Q: What is the target?

A: A HIT domain-containing protein from Lentisphaerota, possibly just one domain of it. The site is mostly loops, with a short helix and some strand residues.

Q: Here is the target: MDNCVFCRIIAGGLPSDKVYEDDLVVAFLDIAPLCKGHSLIVPKEHHNSLTTLPPVFSARMMEVAPKLGVALMRAVGGDGFNLLLSNGACAGQVVPHVHLHVIPRRNDDGVRLPAKTTPYDNPEEKADILSKTKARLNA

And the starting minibinder: SEEEEYRRELERILRQFDREVRRLKAAGASDEELKMFFYYFAENFPDYFPEIAEFARRRYGLQV

Modelled complex:
């Protein structure tokens, strides 16, 4: 908490370019934008990932996200936006406080998402993953 | 070449990082706050993370 940059921004102890704020979330421009207008929506409670974040926060983040995405893309002259939220270091999360990237996009903006596909080894592997996933969700 | 493009991109990223750190220091940011901003900044550049970290250590003495 004391060593979290987003907690410090939320508390007003570090500067930020805020674009939205309510009782549960704050949104501000990313300091290292991938595209012009790239912003973050951050819950006002410190939780490392979505897996521990109370649902009221994630619901508010998703309520704000499309409104913010449209506003940002129109401000920069884009026609779309990405939403990206990484949970865990293997997914690229470095700051251990939930944050939802809102990335306005334009044709030919030079930003690329990974395109390599990874097929299943066989139909049995796919079926096993499907079955295990369903079982865990129903538990 | 790919090596020249990588080096040009790295130089641009390091200049941007350096500019942001200088701005934060001028605004009164502590070394701990600068470390926090390093991780915030570098998250968006996974391919350059080791180089940004080395720059931060060498130029600013940050313990990253």
């Amino acid at each position: 908490m004391d060593n979290c940059v987003f907690c410090r921004i939320i508390a007003g102890g570090l500067p930020s370019d805020k674009v939205y704020e309510d009782d549960l979330v704050v949104a501000f421009l990313d300091i290292a934008p991938l595209c012009k207008g790239h912003s973050l929506i951050v819950p006002k409670e410190h939780h490392n990932s979505l897996t521990t974040l109370p649902p009221v926060f994630s619901a508010r983040m998703m309520e704000v996200a499309p409104k913010l995405g449209v506003a940002l893309m129109r401000a920069v002259g884009g026609d779309g936006f990405n939403l990206l939220l990484s949970n865990g270091a293997c997914a690229g999360q470095v700051v251990p406080h939930v944050h939802l990237h809102v990335i306005p996009r334009r044709n030919d903006d030079g930003v690329r998402l990974p395109a390599k596909t990874t097929p299943y080894d066989n139909p049995e592997e796919k079926a096993d993953i499907l079955s295990k996933t369903k079982a865990r969700l129903n538990a | 070449s790919e090596e020249e493009e990588y080096r040009r991109e790295l130089e641009r990223i390091l200049r941007q990082f350096d500019r942001e750190v200088r701005r934060l220091k001028a605004a009164g940011a502590s070394d701990e706050e600068l470390k926090m901003f390093f991780y915030y900044f570098a998250e968006n550049f996974p391919d350059y993370f080791p180089e940004i970290a080395e720059f931060a250590r060498r130029r600013y003495g940050l313990q990253v």

How do they meet?

A: Mainly through the binder's second helix. Its Y40 packs against target V5, F6, F28, I31 and L40, while its E43 hydrogen-bonds to target H99, H101 and the backbone of V94 and V95. All structures and binding changes here are computed from modelled interfaces, not measured.

Q: In the first trial, does E20D+F49V disrupt association with the target?

A: Yes, predicted association is disrupted. Binder V49 packs on target V94, but shortening E20 removes a faint contact with target I31. The binder shifts and loses contacts with target L14 and P15, which may outweigh the gain.

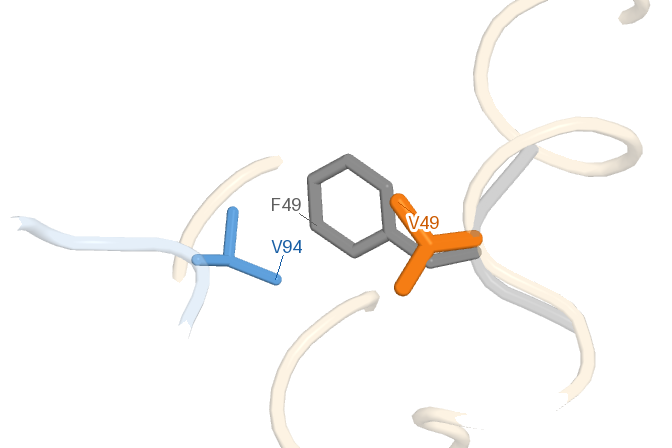
F49V near target V94, with the old binder overlaid on the new pose, the old side chain gray, the new one orange and target residues blue. These views use one predicted model apiece and draw its polar contacts as dashes; the text goes by what most predictions agree on, which may be fewer bonds.

Q: Is the Q16L+E20N+F41V variant going to bind worse?

A: Yes, worse by prediction, with no reliable pose. Binder F41 originally packs on target I31 and A32, and Q16 and E20 graze the same loop. No single substitution can be blamed.

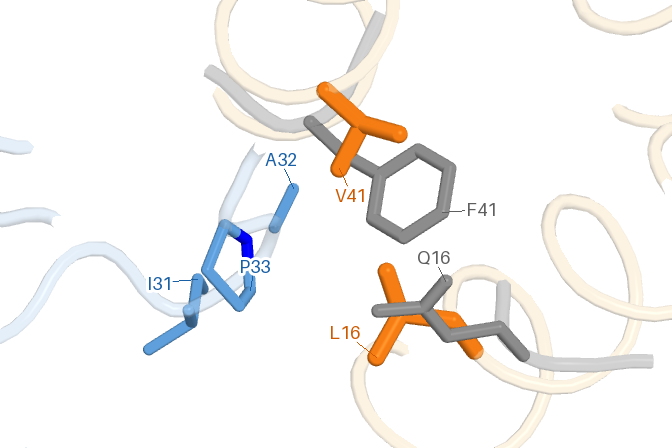
Q16L and F41V near target I31, A32 and P33.

Q: Does E33V+Y40I+F45M outperform the baseline?

A: No, it is predicted to underperform. Binder V33 cannot form glutamate's salt bridge to target R8, M45 lets go of target A32, and I40 keeps only target I31 from the tyrosine's hydrophobic pocket. The pose shifts, plausibly because that pocket is underfilled.

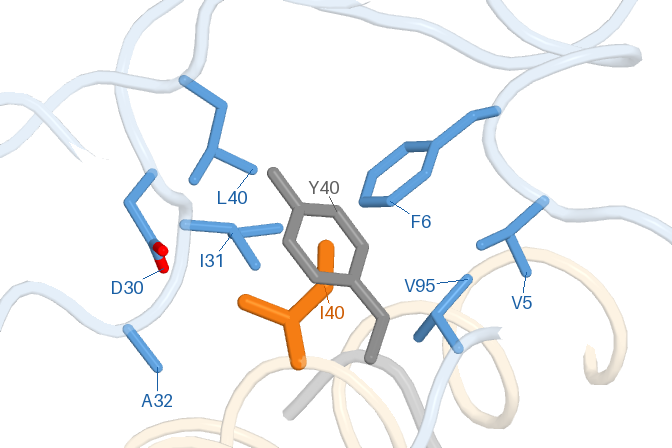
Y40I among target V5, F6, I31 and L40.

Q: Does E33T+M36N+Y40V leave binding intact?

A: No, predicted binding is severely impaired, and the binder's placement is uncertain. The substitutions remove a charge, the methionine lying against target N3, V5 and R8, and the pocket-filling ring, probably too much of the second helix's grip.

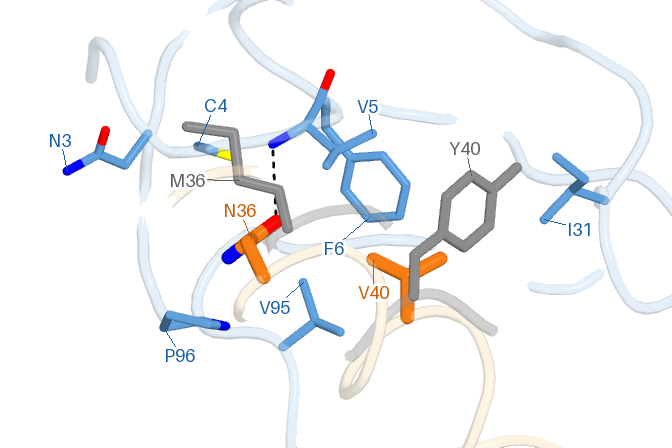
Y40V and M36N near target N3, V5, F6 and I31.

Q: Up, down, or flat: binding after Q16I+E20F+Y40R?

A: Far down in the prediction, without a dependable pose. Burying arginine's charge in the tyrosine's hydrophobic pocket is a likely cost, though the first-helix substitutions may contribute.

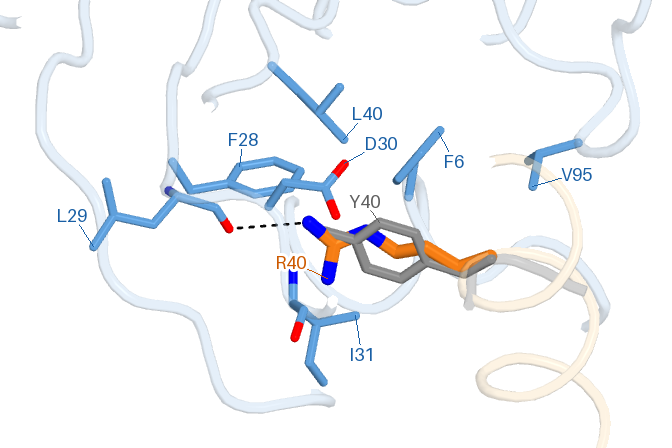
Y40R among target F6, F28, I31 and L40.

Q: Can Y6F+A26E+F37M be regarded as beneficial?

A: Yes, it is predicted to be beneficial, and becomes the baseline. Binder positions 6 and 26 make no lasting target contact before or after. Flexible M37 keeps target I31 but gives up the phenylalanine's contacts with target V5 and L14, so the contacts don't explain the gain.

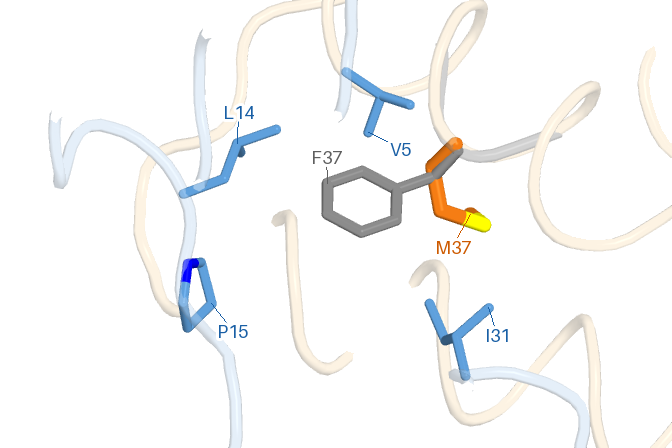
F37M near target V5, L14 and I31.

Q: Does E33A+E43D disrupt association?

A: Yes, predicted association is badly disrupted, and no convincing pose emerges. Alanine cannot pair with target R8. Aspartate keeps the charge at binder position 43 but is a carbon shorter, perhaps too short to reach the target's histidines and backbone together.

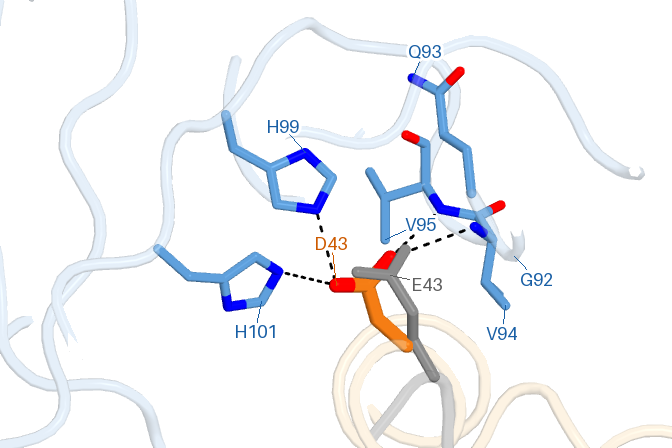
E43D near target V94, V95, H99 and H101.

Q: Is E20N+F41V going to bind worse than this baseline?

A: No, better by prediction, so both are carried forward. Binder N20 packs on target I31 and hydrogen-bonds to its backbone, where glutamate only grazed it. The smaller V41 keeps target A32, and the pose shifts, bringing binder R23 onto target P15. The pair's earlier loss could therefore reflect Q16L or the older baseline.

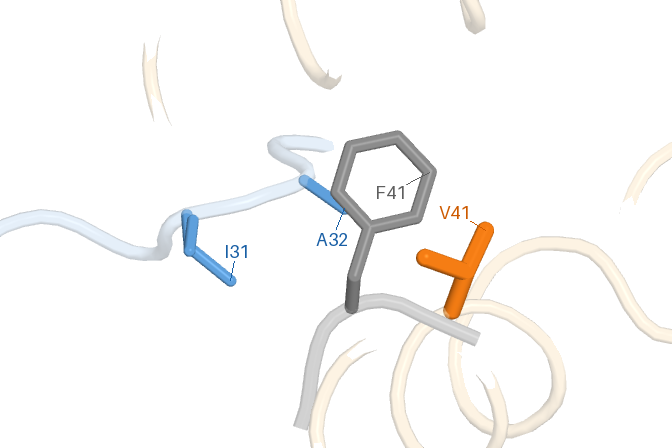
F41V beside target I31 and A32.

Q: Does L24Y+F55H outperform the baseline?

A: Yes, it is predicted to outperform, and becomes the new baseline. At binder position 24, leucine contacts target P15 and I31, whereas tyrosine lies against target L14 and P15. Binder M36 also regains target N3 and V5. A broad ring plausibly suits this nonpolar patch, though H55, with no stable target contact, could help indirectly.

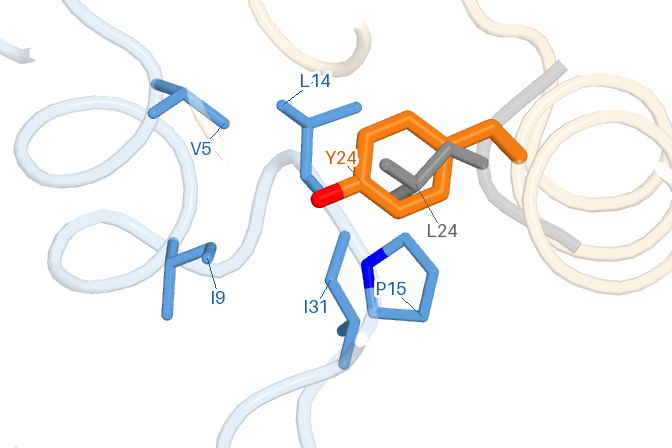
L24Y near target L14, P15 and I31.

Q: Does V41N+F45L leave binding intact?

A: Yes, predicted binding is essentially untouched, and the baseline stays. Packing from binder position 41 onto target I31 and A32, and from position 45 onto target A32 and L34, dwindles to light touches. These contacts seem to matter little.

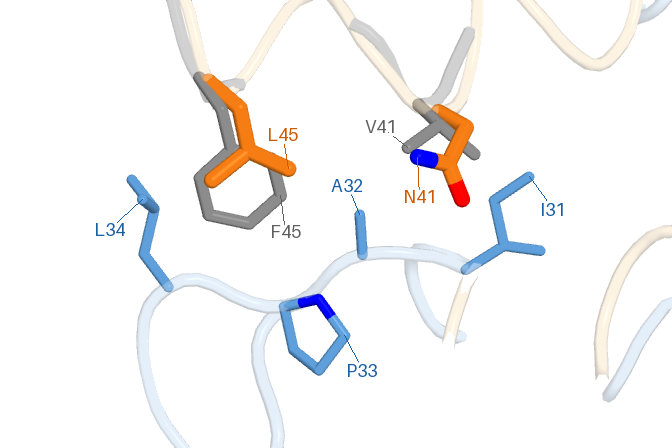
V41N and F45L near target I31, A32 and L34.

Q: Up, down, or flat after Y24F+M37A?

A: Down, as modelled. Binder F24 retains target L14 and P15 and adds V5, but A37 no longer reaches target I31. The lost methionine packing is the likelier cause, although tyrosine's hydroxyl disappears too.

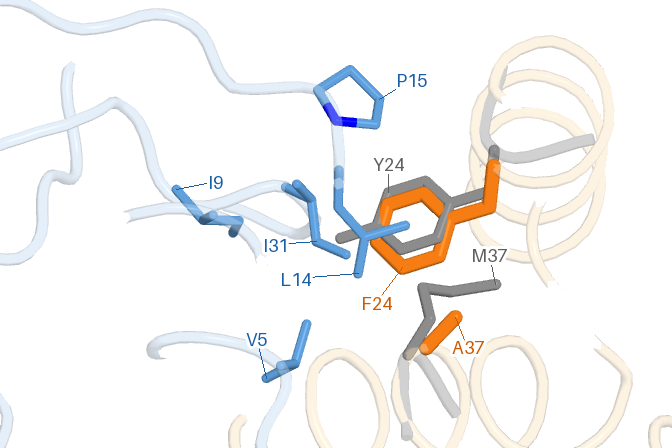
Y24F and M37A near target V5, L14, P15 and I31.

Q: Can Y24R+Y39M be regarded as beneficial?

A: No, it is predicted to be strongly detrimental, leaving no trustworthy pose. The binder loses the rings lying against target L14, P15 and V94. Charged arginine probably suits the leucine-proline patch poorly, but its effect is not isolated.

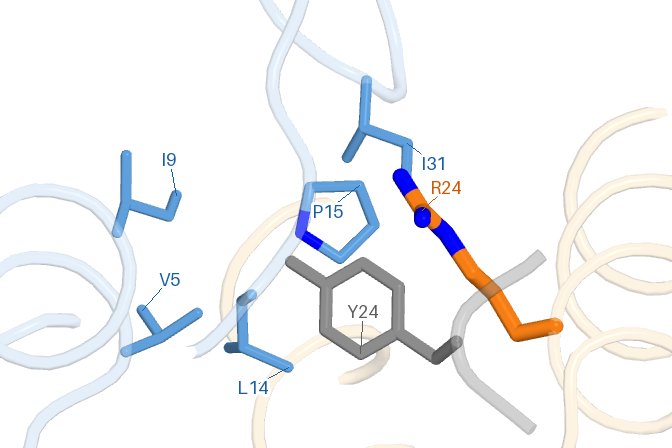
Y24R near target L14 and P15.

Q: Does Y40W+N44L disrupt association?

A: Yes, association is predicted to weaken. Binder W40 contacts more of the pocket and hydrogen-bonds to target D30, but loses tyrosine's bond to the target I31 backbone. Binder L44 packs on target L34 and H101, forfeiting asparagine's bonds to target D30 and the A32 backbone. Binder E43 also loses its bond to target H101. Extra packing apparently cannot replace this polar network.

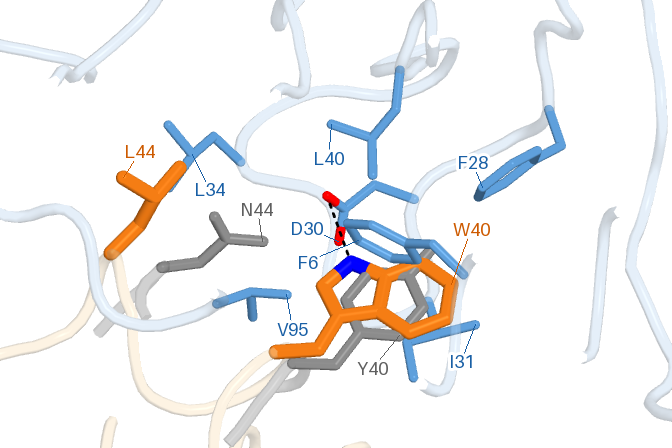
Y40W and N44L near target F6, D30, I31 and L34.

Q: Is R23H+Y39F+Y40M going to bind worse?

A: Yes, worse in the prediction. Binder H23 keeps target P15 but loses the salt bridge to target D17, while F39 still packs on target V94. Binder M40 loses target L40 and the bond to the target I31 backbone. Either polar loss could matter.

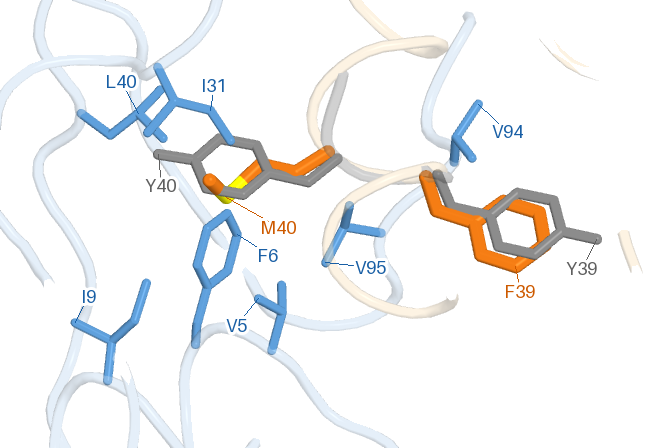
Y40M and Y39F near target V5, F6, I31 and V94.

Q: Does Q16E+E43L outperform the baseline?

A: No, it is predicted to underperform by a wide margin. Binder position 16 loses only faint contacts with target I31 and A32. Binder L43 still packs on target V94, but its side chain cannot hydrogen-bond to the histidines or backbone, and the pose shifts. Losing that anchor is the probable cause.

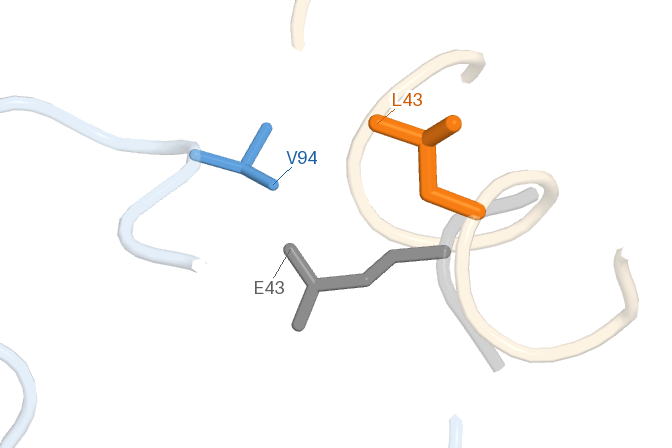
E43L beside target V94, with the old binder overlaid on the new pose.

Q: Does Y24H+A27S leave binding intact?

A: No, predicted binding is impaired. Binder H24 still contacts target L14 and P15, and S27 still contacts target P15. Lost contacts don't explain it; both replacements are more polar, which may suit this patch less well.

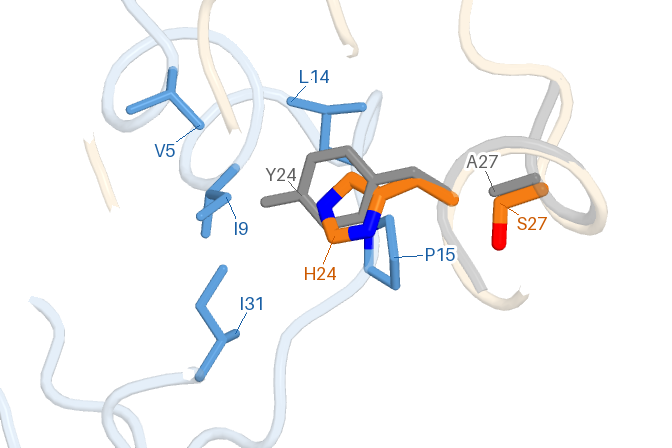
Y24H and A27S near target L14 and P15.

Q: Up, down, or flat after Q16M+Y24W?

A: Flat, by prediction, so the baseline stays. Binder M16 packs on target A32, which glutamine only brushed, and W24 adds target V5 to L14 and P15. A larger ring seems tolerated, without evident advantage.

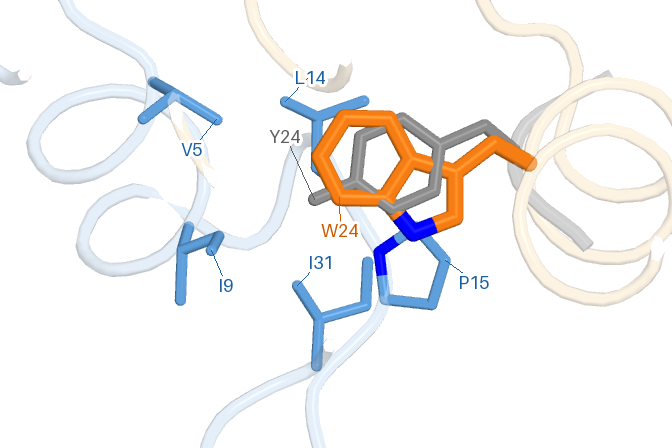
Y24W near target V5, L14 and P15.

Q: Which design is best overall?

A: The one carrying Y6F+E20N+L24Y+A26E+F37M+F41V+F55H, predicted to bind far better than the start, with a confidently modelled interface.

Its sequence is: SEEEEFRRELERILRQFDRNVRRYKEAGASDEELKMMFYYVAENFPDYFPEIAEHARRRYGLQV

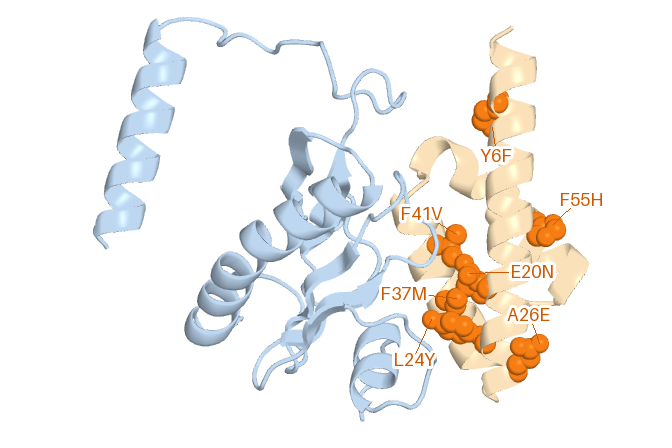
The final complex, with the target pale blue, the binder pale orange and side chains that differ from the start as orange spheres.

Q: What does this target want from a binder?

A: The predictions favor two anchors on the binder's second helix: Y40, filling the pocket of target V5, F6, I31 and L40, and E43, bonding to target H99, H101 and the nearby backbone. Every variant altering either fares worse, though always with other substitutions alongside.

Around them, the favored binder has asparagines at 20 and 44 for hydrogen bonds to the target's D30 to A32 loop, with R23 and E33 pairing with target D17 and R8. It sets a large aromatic at 24 and alanine at 27 against the target's leucine-proline patch, and uses M36, M37 and Y39 for nonpolar packing. Binder positions 41 and 45 appear more forgiving.

The predictions argue against shrinking the anchors, putting charged or more polar side chains against the hydrophobic patches, and trading hydrogen bonds for bulk.